Editing a minibinder against a putative RND efflux subunit

The target, a putative efflux transporter (RND family MFP subunit) from Rhodospirillales, possibly one domain of it: MAGLDDYFVGERVLVSVTAGQRAAYVVPEAFLLRRFGVSYVRLKNGAEVTVQPGLMVEGGREILAGLTDGDVVVTP

The starting design, an 88-residue minibinder: SNLILELPNEYPDDPKLRKIMYEFADEMRTFLRSIGVPFDIEIQPDGNLYAIVDISKMSRKDIRKFNRMWNEMYKKVEAEIEKIKAAQ

Here is the predicted structure of the unmutated complex.
């Protein structure tokens, strides 16, 4: 699971998780919303889906859960 | 897996927004082609931009540039929309 990520803050841990993980998605920051400290994305169908935050990838964020194949992520 | 991104365009007939979005589409296509990443990027008749990109093979450097290009384009779009709304 994401146990390694819980205990490490830093560039080395970010690279390791990003390089080898099942996280299928990295979303540019332009598509990310924050509300009350919670990150979410907006889908084409109008849904706003809370996303489980993963590692920070330059200019964007890894999405560990909340997206599936066929989802269309829209800008706010 | 494919990442599917959409930029809706509330003002599809605005020439400045069209210019920003078409230039971005051309630049992104050129970039993705240069690194061998499968993609489909279109601006539809309603003015919305769709991008389908297989990011699974992108290097860390390529992902950084991909994100930067999106973020820079969106800043330009936001700024232009603010001007349009301020003029209403």
């Amino acid at each position: 699971m994401a146990g390694l990520d819980d205990y490490f803050v830093g560039e080395r841990v970010l690279v390791s998780v990003t390089a080898g993980q099942r996280a299928a998605y990295v979303v540019p920051e332009a598509f990310l919303l924050r509300r009350f400290g919670v990150s979410y994305v907006r889908l084409k169908n109008g849904a706003e889906v809370t996303v489980q935050p993963g590692l920070m990838v330059e200019g964007g964020r890894e999405i560990l859960a909340g997206l599936t194949d066929g989802d269309v992520v829209v800008t706010p | 897996s494919n990442l599917i991104l959409e930029l809706p365009n509330e003002y599809p007939d605005d020439p400045k927004l069209r210019k920003i979005m078409y230039e971005f589409a051309d630049e992104m296509r050129t970039f993705l082609r240069s690194i061998g990443v499968p993609f489909d990027i279109e601006i539809q008749p309603d003015g919305n931009l769709y991008a389908i990109v297989d990011i699974s093979k992108m290097s860390r450097k390529d992902i950084r540039k991909f994100n930067r290009m999106w973020n820079e384009m969106y800043k330009k779009v936001e700024a232009e929309i603010e001007k349009i709304k301020a003029a209403q």

The site included the target's strand residues Y25 to P28, helical residues E29 to F31, K44, the V57 to G60 turn and the tail from D69 to P76. The binder met it mainly with its first strand and second helix. All structures and binding effects here were calculated, and only experiments could confirm them. Each mutant was compared with the parent, meaning the best design up to that point.

1. E6D shortened a residue on the binder's first strand. E6 had packed against the target's K44 and V74, formed a salt bridge with K44 and made backbone hydrogen bonds with V73 and T75. Predicted affinity fell, and the mutant could not be placed reliably on the target. Aspartate kept the charge but probably lacked the reach for K44.

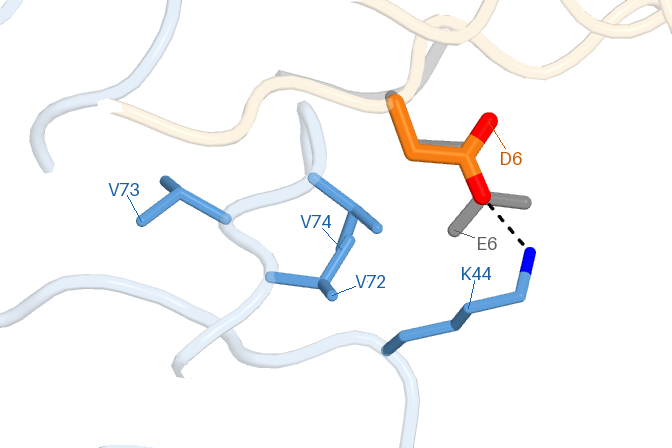
E6D beside target K44 and V72 to V74, with the old side chain gray, the new one orange and target residues blue. Here and below, any dashes link polar atoms that lie close in one sampled model; the text follows the consensus of the predictions, so the two can differ.

2. Y22L replaced a tyrosine in the binder's first helix that had no consistent target contact. The edit seemed to do little to modelled binding. Leucine also stayed clear of the target, which likely explained the indifference.

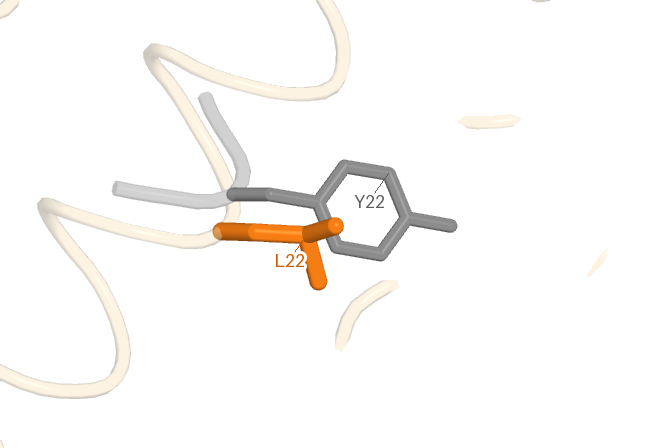
Y22L, with no target residue near enough to draw.

3. L7A trimmed a first-strand leucine that had rested on the target's T75. The predicted result was a loss of binding, with no dependable binding mode. A methyl group was presumably too small to cover T75 or support the strand.

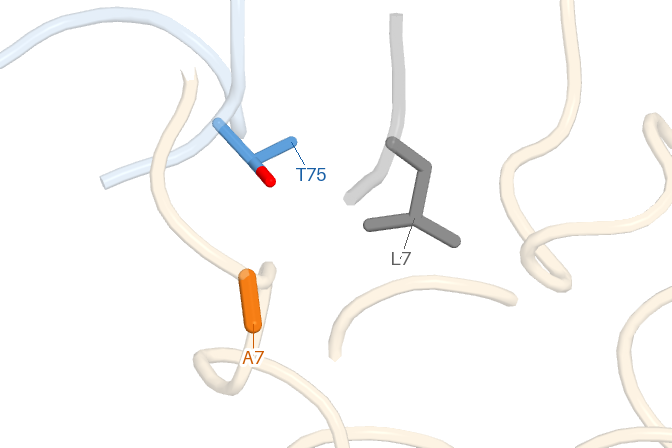
L7A overlaid on the parent's pose, beside target T75.

4. W70L swapped out a second-helix tryptophan that had lain against the target's P28 and F31. The mutant performed worse than the parent in the model, and its position became uncertain. Proline and phenylalanine pack well against broad aromatic faces, which leucine could not supply.

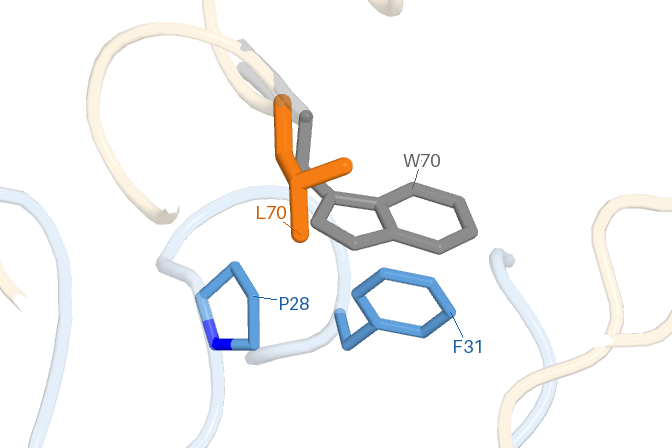
W70L overlaid on the parent's pose, beside target P28 and F31.

5. P8L altered the loop just after the first strand, where proline had touched the target's V74. Computed affinity trailed the parent's, and no convincing complex emerged. Leucine may have been too bulky for the end of the paired strands.

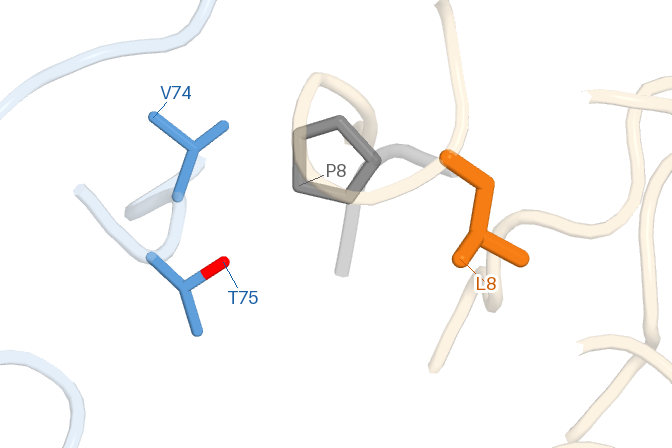
P8L overlaid on the parent's pose, beside target V74 and T75.

6. R64Y replaced a second-helix arginine that had packed against the target's E58 and formed a salt bridge with it. Afterwards, predicted affinity was about the same. Tyrosine still leaned on E58 without the charge pair, suggesting that the bridge had added little overall.

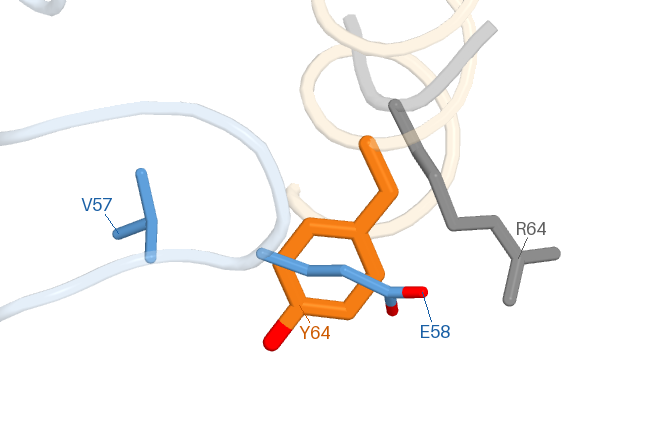
R64Y beside target V57 and E58.

7. N67Q lengthened a second-helix asparagine that had touched the target's P28 and G59 and hydrogen-bonded to the E58 backbone. Modelled affinity stayed roughly level. However, the binder sat differently, with Q67 against the target's V38 and hydrogen-bonded to T50. The tie therefore did not show that glutamine fitted the original spot, and the parent was retained.

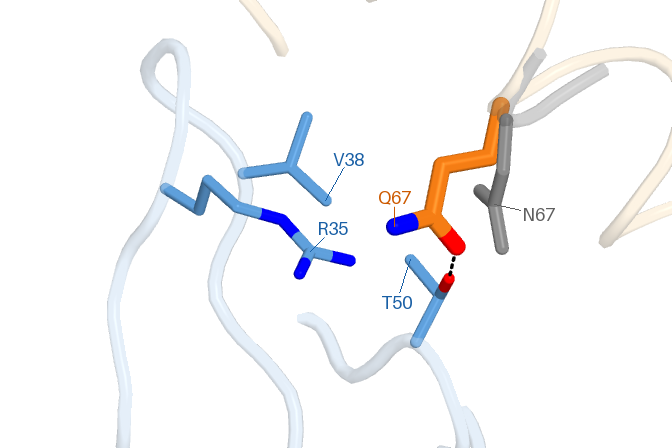
N67Q beside target R35, V38 and T50, with the old binder overlaid on the new pose.

8. N71R changed a second-helix asparagine that had hydrogen-bonded to the backbone of the target's E29, A30 and G59. The edit seemed to hurt predicted binding, leaving no trustworthy pose. A compact amide suits closely spaced backbone groups, and arginine was probably too long to reproduce that geometry.

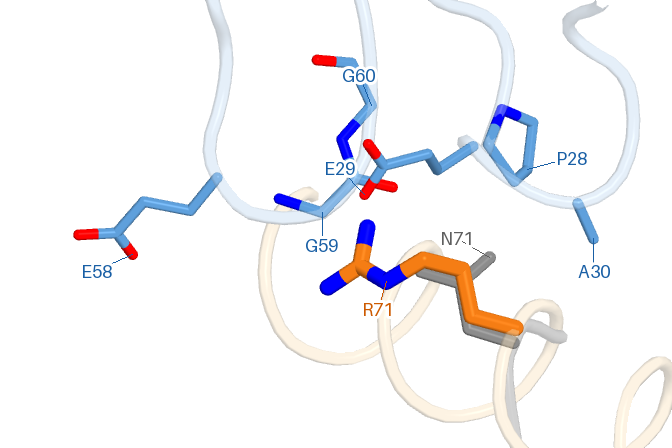
N71R overlaid on the parent's pose, beside target P28 to A30 and E58 to G60.

9. I4T put a smaller, polar residue on the first strand. I4 had touched the target's G70 and V72 and paired with the V73 backbone. The computed result was an improvement in binding, and this mutant became the parent. T4 kept the V72 contact and backbone pairing but let go of G70. Binder N2 gained a backbone hydrogen bond to target D69 and binder L3 reached target Y25, while binder P8 eased off V74. Threonine, which favors strands as isoleucine does, may have let the strand's start settle closer.

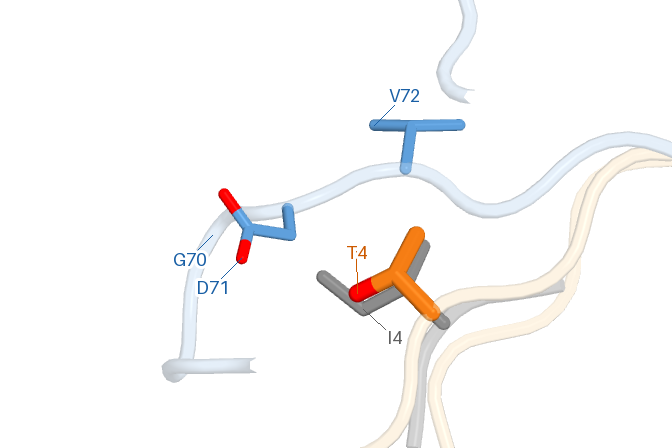
I4T beside target G70, D71 and V72.

10. R64A cut the arginine paired with the target's E58 down to a methyl group. In the prediction, this mutant performed far better than the parent and took its place. Alanine still touched E58, with no salt bridge. Since tyrosine had only tied, losing bulk probably mattered more than losing charge, although the contacts alone did not explain so large a gain.

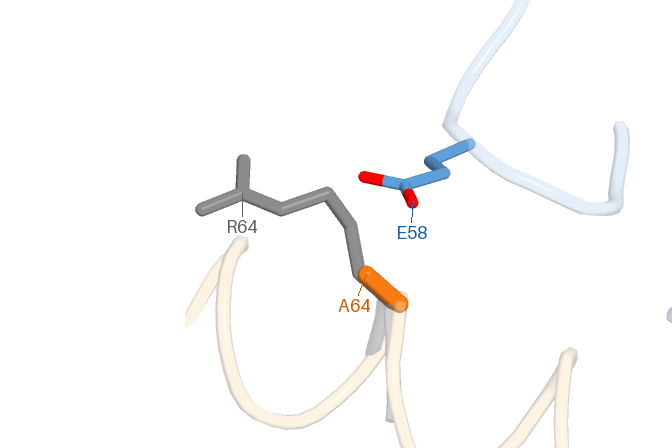
R64A beside target E58.

11. Y50R added a positive charge to the binder's third strand, where tyrosine had packed on the target's V72. Predicted affinity exceeded the parent's, so the edit was carried forward. R50 kept the V72 contact but sat near the like-charged target K44. Meanwhile, binder D46 formed a salt bridge with K44 and binder E6 picked up V72. Those indirect gains may have outweighed the repulsion.

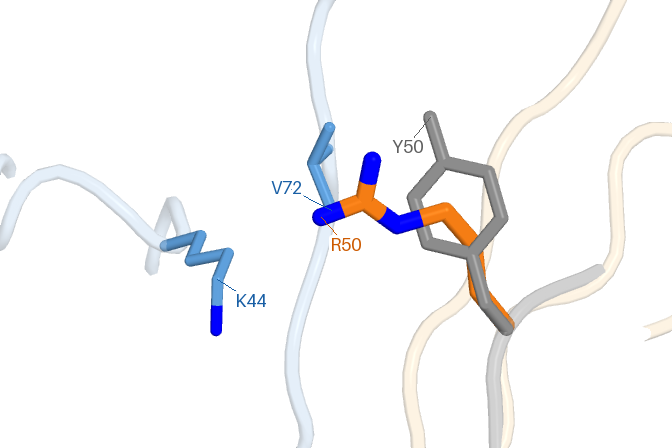
Y50R beside target K44 and V72.

12. Y74W enlarged a second-helix aromatic that lay against the target's A30 and T75. After the edit, modelled affinity was lower. Tryptophan touched the same residues, so the contacts offered no explanation, though its larger ring system may have fitted awkwardly.

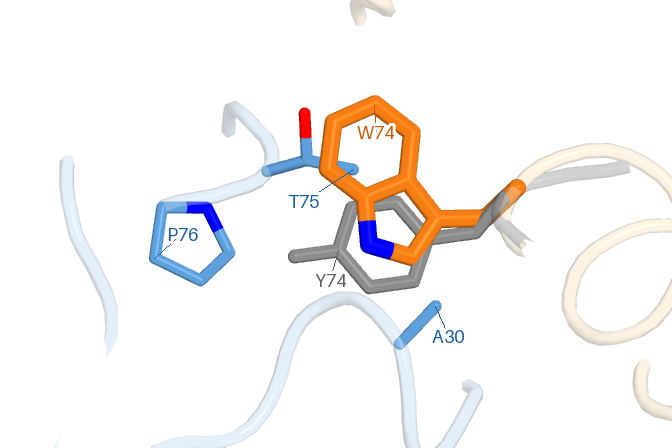
Y74W beside target A30, T75 and P76.

13. R60K exchanged one positive residue for another in the second helix, where arginine had no lasting target contact. Expected affinity held about level. Lysine made no lasting contact either, consistent with a peripheral position.

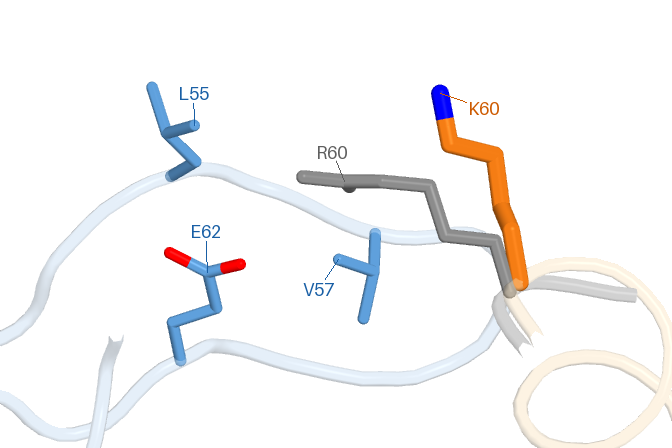
R60K beside target L55, V57 and E62.

14. Y74F removed the hydroxyl from the binder tyrosine lying on the target's A30 and T75. The edit seemed to make little difference to predicted binding. Phenylalanine kept both contacts, suggesting that the ring did the work and the hydroxyl was dispensable.

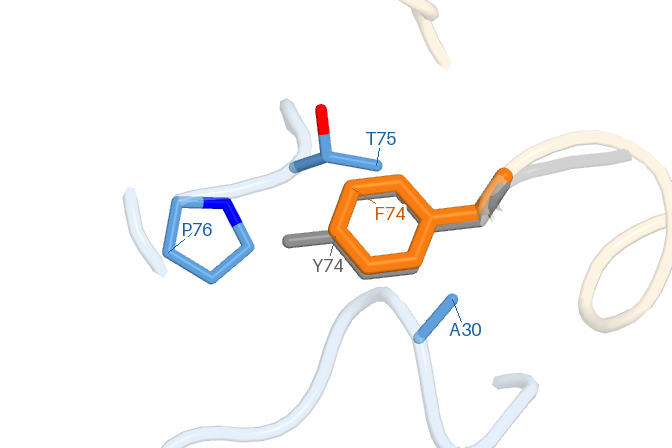
Y74F beside target A30, T75 and P76.

15. L3F enlarged the first-strand leucine that now packed against the target's Y25. The modelled result was a large loss of binding, with no reliable placement of the binder. A rigid ring probably could not fit there without disturbing the strand pairing.

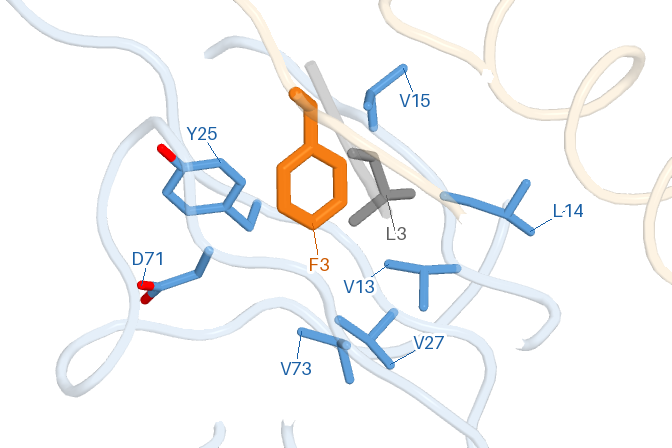
L3F among target residues including V13, V15, Y25, V27 and V73.

16. L5W put tryptophan in place of the first-strand leucine nestled among the target's P28, F31 and V73. The mutant performed far worse than the parent in the calculation and found no credible pose. Leucine likely filled this hydrophobic hollow already, so tryptophan would have pushed the partners apart.

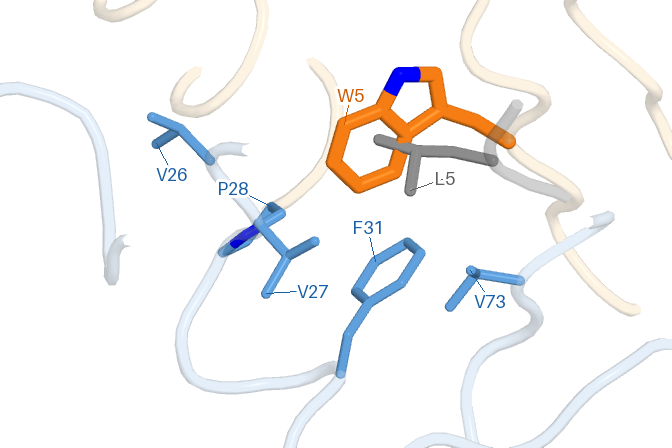
L5W beside target V26 to P28, F31 and V73.

17. A64N placed a small amide where the parent's alanine touched the target's E58. Predicted affinity roughly equalled the parent's, and alanine stayed. N64 also touched E58, and binder R60 gained a contact with target V57. This fitted the idea that position 64 favored compact side chains, polar or not.

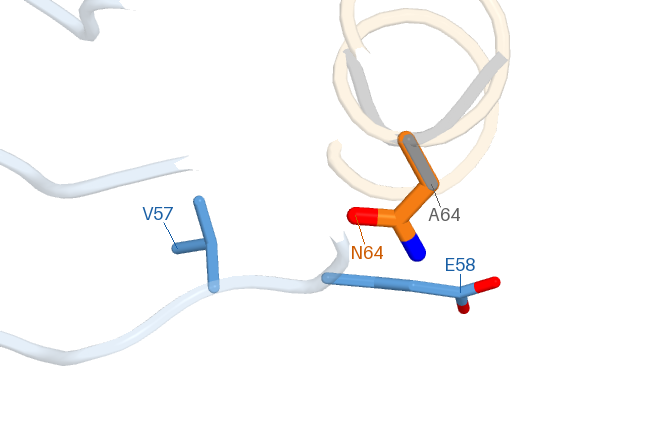
A64N beside target V57 and E58.

18. P8A replaced the loop proline, which by now only grazed the target's V74 and T75. Afterwards, computed affinity was about the same, so the edit was not kept. A8 made a backbone hydrogen bond to T75, and binder Y74 reached target P76, without a clear net gain. Size may explain why alanine was tolerated and leucine was not, although they were tried on different parents.

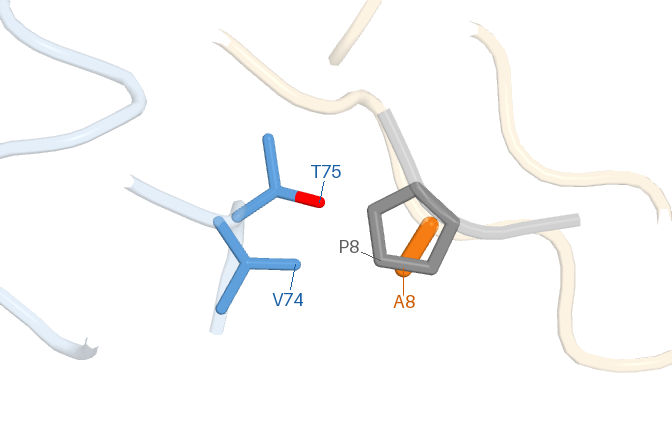
P8A beside target V74 and T75.

The best design carried I4T, R64A and Y50R, and was predicted to bind far better than the start, with a confidently modelled interface: SNLTLELPNEYPDDPKLRKIMYEFADEMRTFLRSIGVPFDIEIQPDGNLRAIVDISKMSRKDIAKFNRMWNEMYKKVEAEIEKIKAAQ

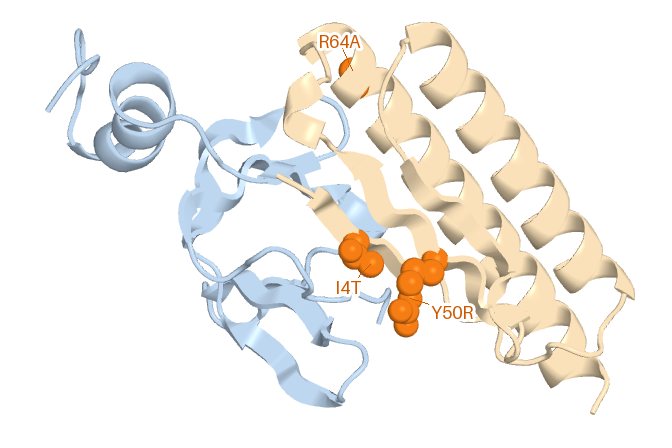
The whole final complex, with the target pale blue, the binder pale orange and side chains that differ from the start shown as orange spheres.

For this target, the predictions favored a binder strand paired through positions 4 and 6 with the target's V73 and T75 backbone. That strand did best with leucine at 3, 5 and 7, threonine at 4, and glutamate at 6 to reach the target's K44. Nearby, arginine was preferred to tyrosine at binder position 50, possibly through its effect on D46.

On the binder's helix, the predictions favored tryptophan at 70 over the target's P28 and F31, asparagine at 67 and 71 for bonding to target backbone, and tyrosine or phenylalanine at 74. Position 64 did best with a compact residue and needed no salt bridge to target E58. The models argued against added bulk at 3, 5, 8, 71 and 74, and against smaller side chains at 6, 7 and 70.